# Shaping a minibinder against a DUF3168 protein

The target is a DUF3168 domain-containing protein. Its binding site combines helical surface with neighboring loops.

Target sequence: MAKTSKQIQGDVYRLLKNSTLSSMISGDVYRGDGKTSNRPRDSRKEDAVVIFTSGLSGDIQTGVVTVNIYVPDVDPYDNGVFVEDGQRAEEIERLANDWVNSLTADKSCYKFRLQQTIYTEAEPDINQHFIVVKLHYEFFGSDDAPLNIK

Starting 94-residue minibinder: NNPESLEEIAEDLLEVLDFLMEERGEGEEDIEEIVILHFKKILARARQYIREHKSKESEEEVVELILKELEKRATPEQKKIIKKVKELSKEYYQ

Backbone model:
């Protein structure tokens, strides 16, 4: 039985919320649709937003779930000019890559891999940047198949 | 605009601790994982606190302040984990 977009989003949300990556950011994990999310608008914490991006039906369901991980900009010279926290962004890109690699699971009905190289994008309206993780998924089971949280 | 207080940070961290405990068993390996993940979250929140308050306190000092707030609020079950987190923190900063 096929999974819906909300079920796939929820599965990735739970995988991320249980991960080492989630414990190494200052904020929380939220769900979003690309334009809106449950992330508080004024948050200056390192929050992750899980977005269902695309899905194709078939004997094997495939698609993309996007995870955006926010990093507040810094003012390194105390002069009111905010710039990317490049050191922190680089660190979070590495942690995200480790998380995706850890999602390899022989005991899961999912196969995950990166759709694209992990990269950092600006969100200038809020003086933040976010790490973009485009997670390609393949789903092989029924909607009640157990997740491999490990 | 509204930097989080140590009290708010501690309340959130106890919720995180409850989540970690609910998602795992009670074996020695499970407890060790909970302790490590909770400590990592405490570190992340301490660094955020320093950034938001533009604090001159060291990371270690803020972690100690957070641990004190956690102990004030923790249930007996949570305190068992927090005691181990304190031991890990001491090892981490020695």
């Amino acid at each position: 039985m096929a999974k819906t977009s909300k079920q796939i989003q929820g599965d990735v949300y739970r995988l991320l919320k249980n991960s080492t990556l989630s414990s190494m950011i200052s904020g929380d994990v939220y769900r979003g649709d690309g334009k809106t999310s449950n992330r508080p608008r004024d948050s200056r914490k390192e929050d992750a937003v899980v977005i269902f991006t695309s899905g194709l039906s078939g004997d094997i369901q495939t698609g993309v779930v996007t995870v955006n991980i926010y990093v507040p900009d810094v003012d390194p010279y105390d002069n009111g000019v905010f710039v990317e926290d490049g050191q922190r962004a680089e660190e979070i890109e590495r942690l995200a890559n480790d998380w995706v690699n850890s999602l390899t699971a022989d005991k899961s009905c999912y196969k995950f891999r990166l759709q694209q190289t992990i990269y950092t994008e600006a969100e200038p309206d809020i003086n933040q940047h976010f790490i973009v993780v485009k997670l390609h998924y393949e789903f092989f089971g029924s909607d009640d198949a157990p997740l491999n949280i490990k | 605009n509204n930097p989080e207080s140590l009290e708010e940070i501690a309340e959130d961290l106890l919720e995180v601790l409850d989540f970690l405990m609910e998602e795992r068993g009670e074996g020695e390996e499970d407890i060790e994982e909970i302790v490590i993940l909770h400590f990592k979250k405490i570190l992340a929140r301490a660094r955020q606190y320093i950034r938001e308050h533009k604090s001159k306190e060291s990371e270690e000092e803020v972690v100690e302040l957070i641990l004190k707030e956690l102990e004030k609020r923790a249930t007996p079950e949570q305190k068992k984990i927090i005691k181990k987190v304190k031991e890990l923190s001491k090892e981490y900063y020695q």

All structures here are computer models, and the binding outcomes are predicted from them, not measured. Each candidate makes swaps in the parent sequence, the best binder so far, and is compared with it.

## The central serines and their surroundings

Binder Phe19 rests against target Lys17 and Asn18, Ala44 lies on target Ile25 and Ser26, and Glu52 grazes target Arg44. How does F19H+A44Q+E52W change affinity?

Prediction: Affinity falls sharply, and no reliable bound arrangement emerges. Glutamine may crowd the space alanine occupies, though any of the swaps could be responsible.

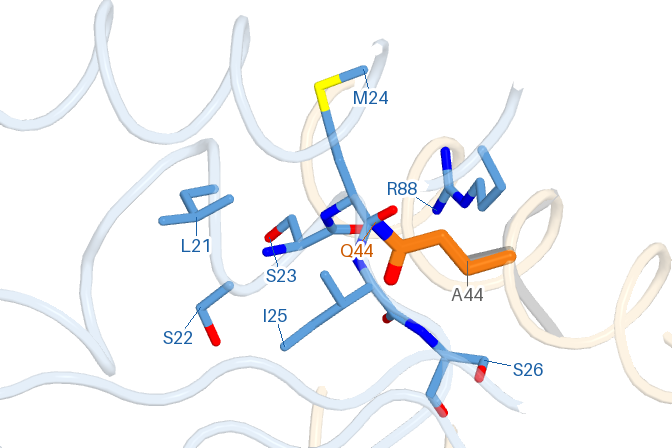
A44Q is overlaid on the parent's pose near target Met24, Ile25 and Ser26, with the old side chain gray, the new one orange and target residues blue. Here and below, any dashes link polar atoms that lie close in one sampled model; the description keeps to bonds found in a majority of the models.

Binder Glu4 forms a salt bridge with target Lys45. Arg24 hydrogen-bonds to the target backbone at Asn18, and Lys41 does so at Ser22, Ile25 and Gly27. Is E4D+R24K+K41G a help or a hindrance?

Prediction: A major hindrance, leaving the binder's placement uncertain. Glycine cannot supply lysine's side-chain hydrogen bonds, a plausible contributor.

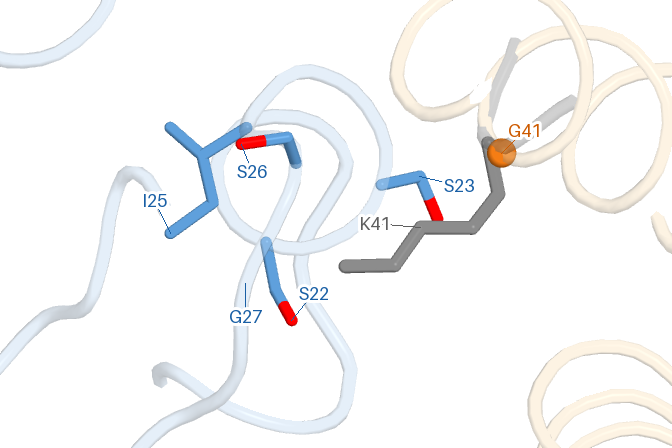
K41G is overlaid on the parent's pose beside target Ser22, Ile25 and Gly27.

K41T+R51H replaces that same lysine along with binder Arg51, which pairs with target Glu46. Is this candidate a weaker or stronger partner?

Prediction: Much weaker, it appears, with no dependable docking. Threonine is probably too short to reach the target backbone, and mostly neutral histidine is a poor salt-bridge partner.

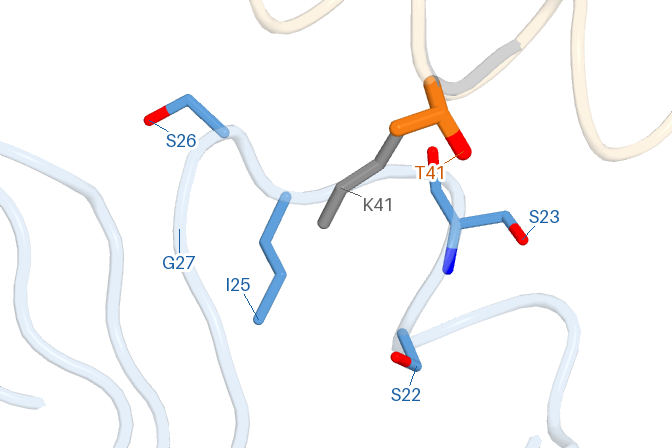
K41T is overlaid on the parent's pose near target Ser22, Ser23 and Gly27.

Binder Lys40 touches target Ser23, Arg47 has no lasting contact, and Gln48 hydrogen-bonds to target Ser26 and the Arg44 backbone. Does K40L+R47K+Q48Y cost any binding?

Prediction: Yes, a great deal is lost. Without a trustworthy model of the complex, the contacts cannot say which swap matters.

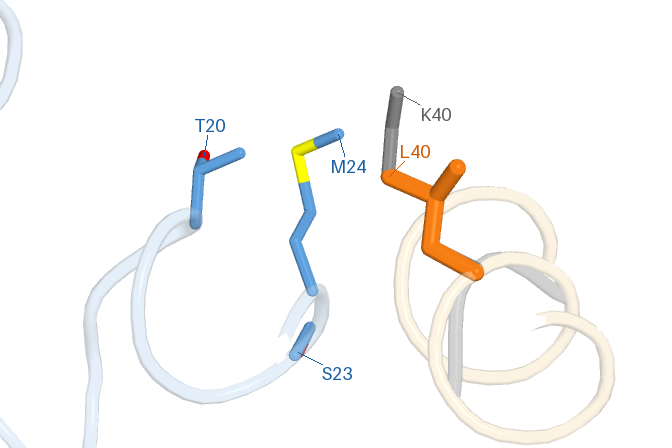
K40L is overlaid on the parent's pose beside target Thr20, Ser23 and Met24.

Is K40L alone, replacing the lysine against target Ser23, bad news for binding?

Prediction: No, it is very good news, and this becomes the parent sequence. Leu40 keeps target Ser23 and adds target Met24, which binder Ala44 now touches too. Leucine's shape and nonpolar surface probably suit the methionine. The preceding loss therefore seems to involve R47K, Q48Y or the combination.

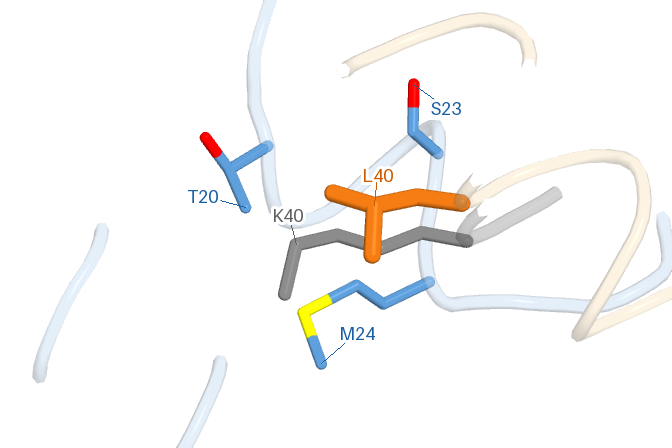
K40L is shown with target Thr20, Ser23 and Met24.

Binder Leu40 covers target Ser23 and Met24, while Arg45 lies on target Ser26, near the like charge of target Lys45. What does L40M+R45I do to affinity?

Prediction: Affinity drops steeply. Both new side chains keep the old packing partners, and binder Glu23 loses its hydrogen bond to target Asn18. These modest changes do not explain so large a fall.

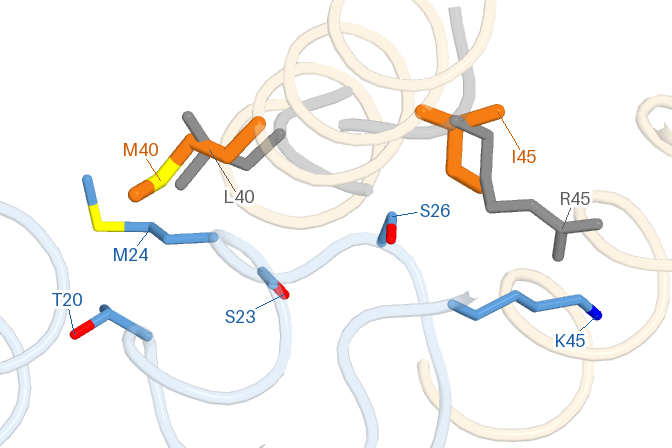
L40M+R45I is shown with target Ser23, Met24, Ser26 and Lys45.

Binder Glu23 bonds with target Arg14 and Asn18, Leu40 meets target Met24, and Lys41 holds the target backbone. What is the verdict on E23K+L40V+K41I?

Prediction: A severe hindrance, with no settled binding position. Lys23 may repel target Arg14, valine has less reach than leucine, and isoleucine's side chain cannot hydrogen-bond.

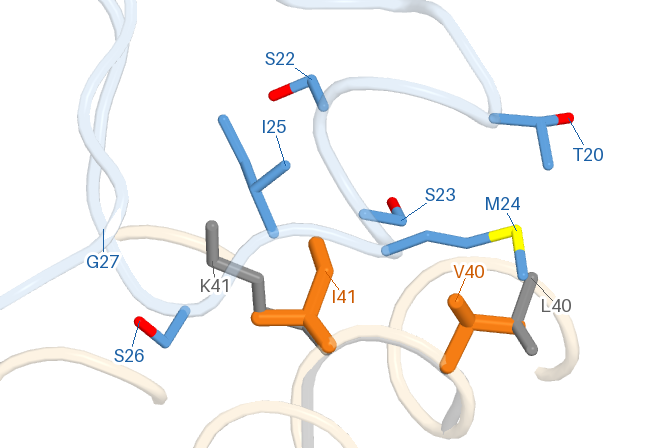
L40V+K41I is overlaid on the parent's pose near target Ser22, Ser23, Met24 and Gly27.

Binder Glu4 pairs with target Lys45, Glu33 touches target Lys150, and Ala44 sits against target Met24 and Ile25. Does E4M+E33D+A44E make a stronger or weaker partner?

Prediction: Far weaker, and no convincing complex forms. Methionine cannot keep the salt bridge, and glutamate at binder position 44 may force a charge into a tight, partly nonpolar space.

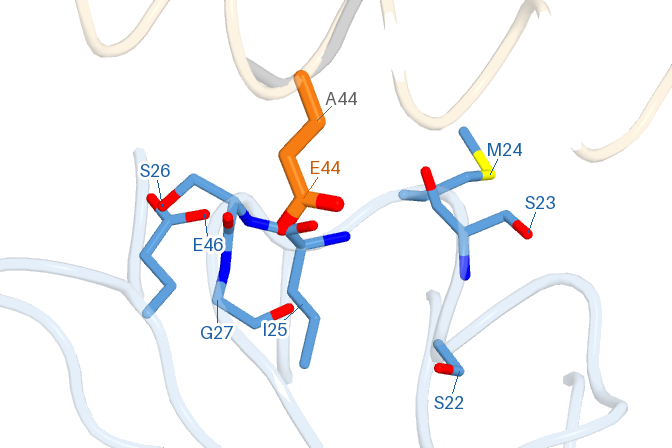
A44E is overlaid on the parent's pose beside target Met24, Ile25 and Ser26.

## The flanks at target Lys45 and Asn18

Binder Glu33 leans on target Lys150, Gln48 contacts target Ser26, Arg44 and Lys45, and Lys90 has no regular target partner. Is there a binding cost to E33K+Q48Y+K90R?

Prediction: No, binding improves, and all three swaps carry forward. Tyr48 lies against target Lys45, Lys33 only brushes target Lys150, and Arg90 stays unengaged. Binder Arg24 trades a hydrogen bond to target Asn18 for contacts with target Ile149 and Lys150, while Arg45 bonds to the target Ser26 backbone. An aromatic ring may suit lysine's hydrocarbon stem, although Q48Y is not isolated and also appears in an earlier losing candidate.

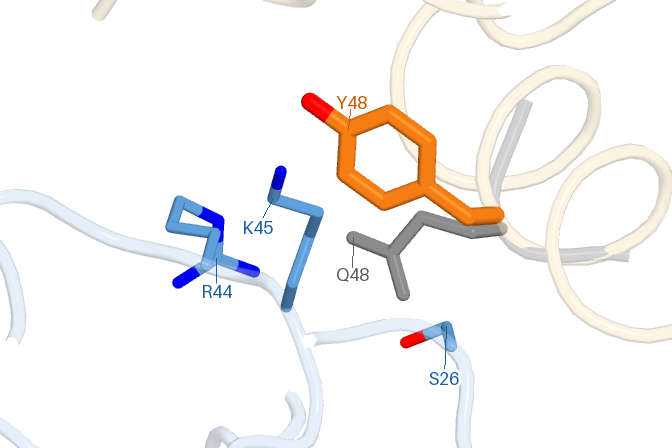
Q48Y is shown with target Ser26, Arg44 and Lys45.

Binder Glu15 makes no consistent contact, whereas Arg45 now bonds to the target Ser26 backbone and pairs with target Asp28. Is E15K+R45K bad news?

Prediction: Yes, very bad, and the binding geometry is unresolved. Lysine may not reproduce arginine's spread of hydrogen bonds, and the charge reversal at binder position 15 may disfavor a site bearing several positive residues.

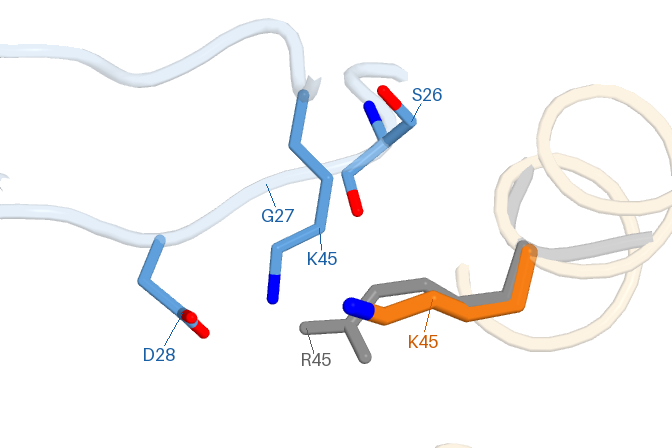
R45K is overlaid on the parent's pose near target Ser26, Asp28 and Lys45.

With binder Phe19 on target Lys17 and Asn18, and Lys33 skimming target Lys150, how does affinity respond to F19Q+K33S?

Prediction: It falls a long way. Gln19 hydrogen-bonds to target Lys17, and Ser33 finds no steady partner. Binder Glu23 loses its salt bridge to target Arg14, and some packing on target Lys45 and Ile149 disappears. An exposed hydrogen bond probably cannot replace the ring's broad surface.

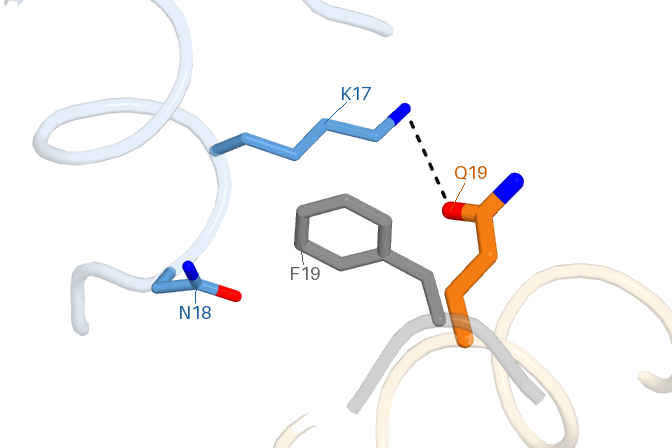
F19Q is shown with target Lys17 and Asn18.

Binder Asn1 scarcely reaches target Arg44, and Tyr48 rests on target Lys45. Does N1L+Y48L help or hinder?

Prediction: It hinders binding. Leu1 has no stable contact, and Leu48 settles on target Ser26 instead. Binder Leu20 gains target Asn18, but Arg45 loses its bonds to target Ser26 and Asp28. Leucine may lack the reach of a ring at position 48.

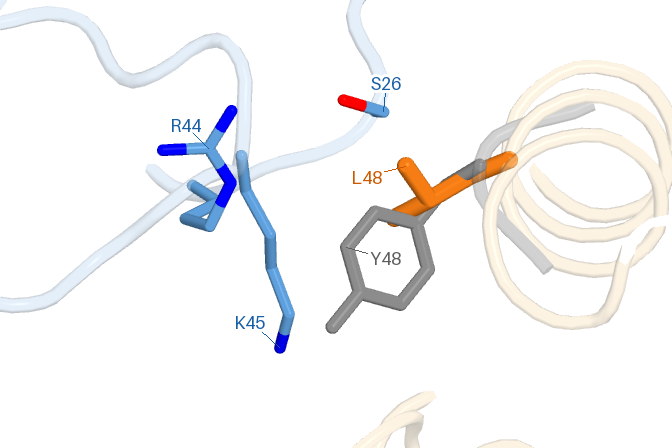
Y48L is shown with target Ser26, Arg44 and Lys45.

Binder Arg24 touches target Ile149 and bonds to the target backbone at Asn18 and Lys150, while Tyr48 meets target Lys45. Is R24Y+Y48H a weaker or stronger partner?

Prediction: Much weaker, it seems, with no credible bound position. Tyrosine may fit the binder's loop poorly, and histidine offers a smaller, more polar ring at position 48.

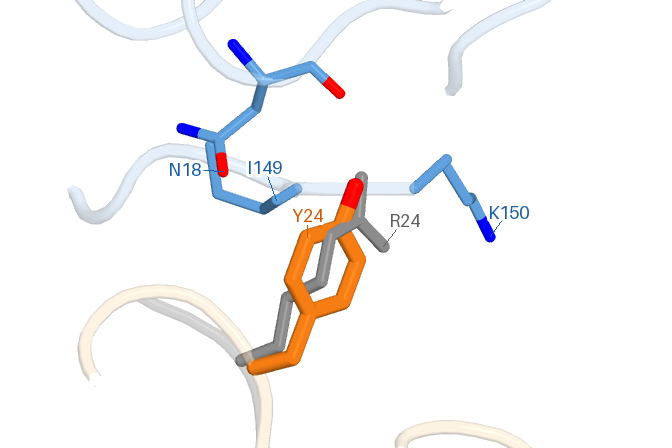
R24Y is overlaid on the parent's pose beside target Asn18, Ile149 and Lys150.

## The binder's second helix and its neighbors

Binder Phe19 covers target Lys17 and Asn18, Lys41 grips the target backbone, and Glu52 now forms a salt bridge with target Arg44. Does F19L+K41R+E52D sacrifice any binding?

Prediction: Yes, the loss is large, and the docking is unreliable. Removing the ring, enlarging the backbone-binding group and shortening the acid could each contribute.

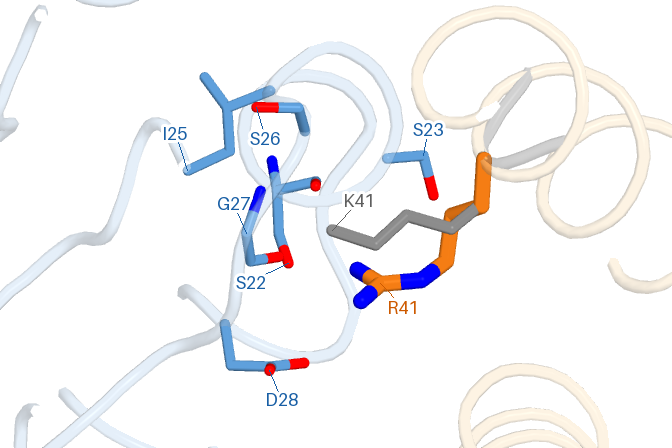
K41R is overlaid on the parent's pose near target Ser22, Ile25, Gly27 and Asp28.

Binder Lys33 grazes target Lys150, Leu37 lies on target Thr20 and Ser23, and Lys41 bonds to the target backbone at Ser22, Ile25 and Gly27. Is K33A+L37H+K41R bad news for binding?

Prediction: Yes, binding weakens. Ala33 makes no lasting contact, and His37 meets target Asn18 and Ser23. Arg41 bonds to target Ser22 and pairs with target Asp28, but gives up target Ile25 and Gly27. Lysine's compact tip may fit this backbone better, though the other swaps cloud the comparison.

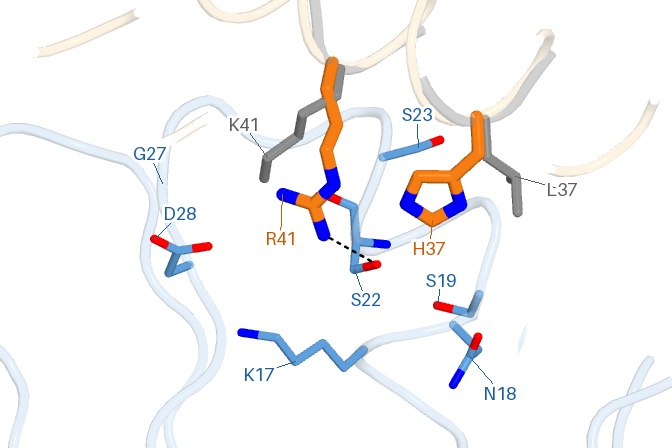
L37H+K41R is shown with target Asn18, Ser22, Ser23 and Asp28.

Binder Arg24 spans target Asn18, Ile149 and Lys150, and Tyr48 lies against target Lys45. Which way does R24N+Y48F move affinity?

Prediction: Affinity rises, and both swaps enter the parent sequence. Asn24 hydrogen-bonds to target Asn18, and Phe48 spreads across target Ser26, Arg44 and Lys45. Binder Leu20 gains target Asn18, and Glu23 shifts its packing to target Arg14, although Asp12 loses a salt bridge to target Lys45. Broader ring packing, the shorter loop side chain or both may explain the gain.

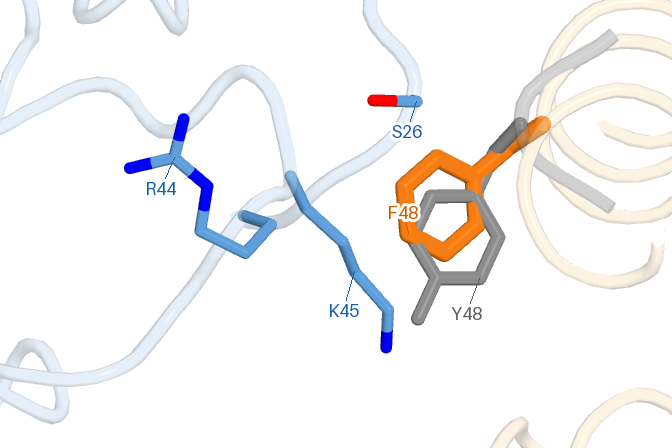
Y48F is shown with target Ser26, Arg44 and Lys45.

Binder Glu23 rests on target Arg14, Arg45 on target Ser26, and Phe48 on target Ser26, Arg44 and Lys45. Is E23K+R45E+F48E a help, a hindrance or neither?

Prediction: A serious hindrance, with no well-defined complex. Acids might attract target Arg44 and Lys45, but losing the ring and placing a lysine near target Arg14 may outweigh that.

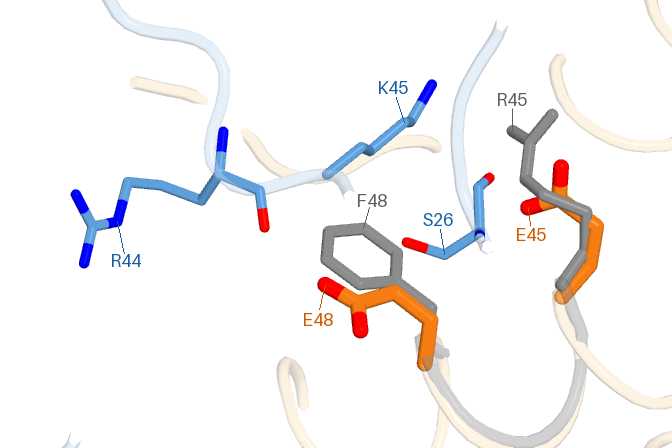
R45E+F48E is overlaid on the parent's pose beside target Ser26, Arg44 and Lys45.

Binder Phe19 now contacts target Arg14, Lys17 and Asn18, and Leu40 sits on target Ser23 and Met24. Does F19L+L40Y cost anything?

Prediction: Yes, much binding is lost. Leu19 retains only target Lys17, while Tyr40 keeps its partners and adds target Thr20. Reduced coverage at position 19 is a likely cause, though tyrosine may also be too bulky at 40.

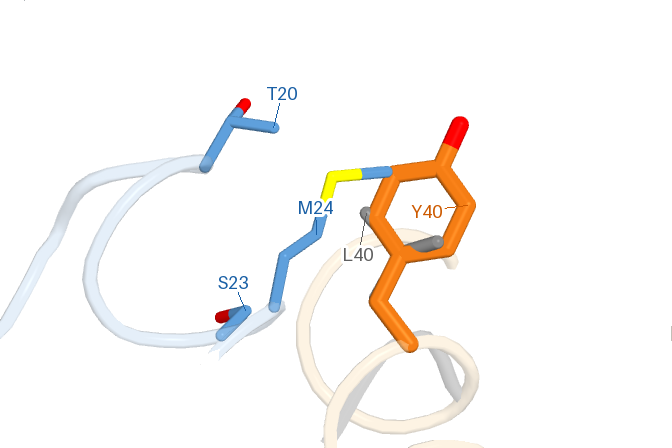
L40Y is shown with target Thr20, Ser23 and Met24.

## The whole interface

The best candidate differs from the start by R24N+E33K+K40L+Q48F+K90R. It is predicted to bind far better than the starting design, and its interface is modeled with confidence.

Final sequence: NNPESLEEIAEDLLEVLDFLMEENGEGEEDIEKIVILHFLKILARARFYIREHKSKESEEEVVELILKELEKRATPEQKKIIKKVKELSREYYQ

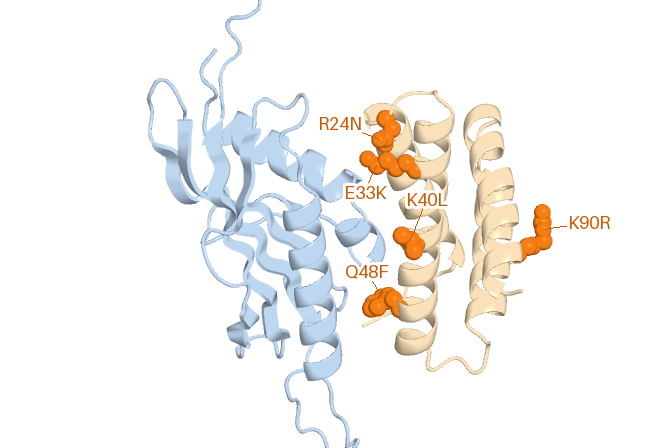
The final complex shows the target in pale blue and the binder in pale orange, with side chains that differ from the start as orange spheres.

At the center, the predictions favor leucine at binder position 40 against target Ser23 and Met24, the only swap tested alone. Beside it, they favor keeping Lys41 to hydrogen-bond with the target backbone, Leu37 on target Thr20 and Ser23, Arg45 on target Ser26, and a small residue at position 44.

On the flanks, they favor aromatic rings: Phe19 across target Arg14, Lys17 and Asn18, and Phe48 across target Ser26, Arg44 and Lys45. The long, charged target side chains seem to serve as packing surfaces as well as salt-bridge partners. Supporting contacts come from binder Leu20 and Asn24 at target Asn18, Glu23 at target Arg14, and Glu4 at target Lys45.

The evidence on what to avoid comes from combined swaps and is less certain. In the binder, the predictions disfavor replacing Lys41 or Arg45 even with another positive residue, putting smaller or acidic side chains in place of either ring, enlarging Ala44, and reversing the charge of Glu23.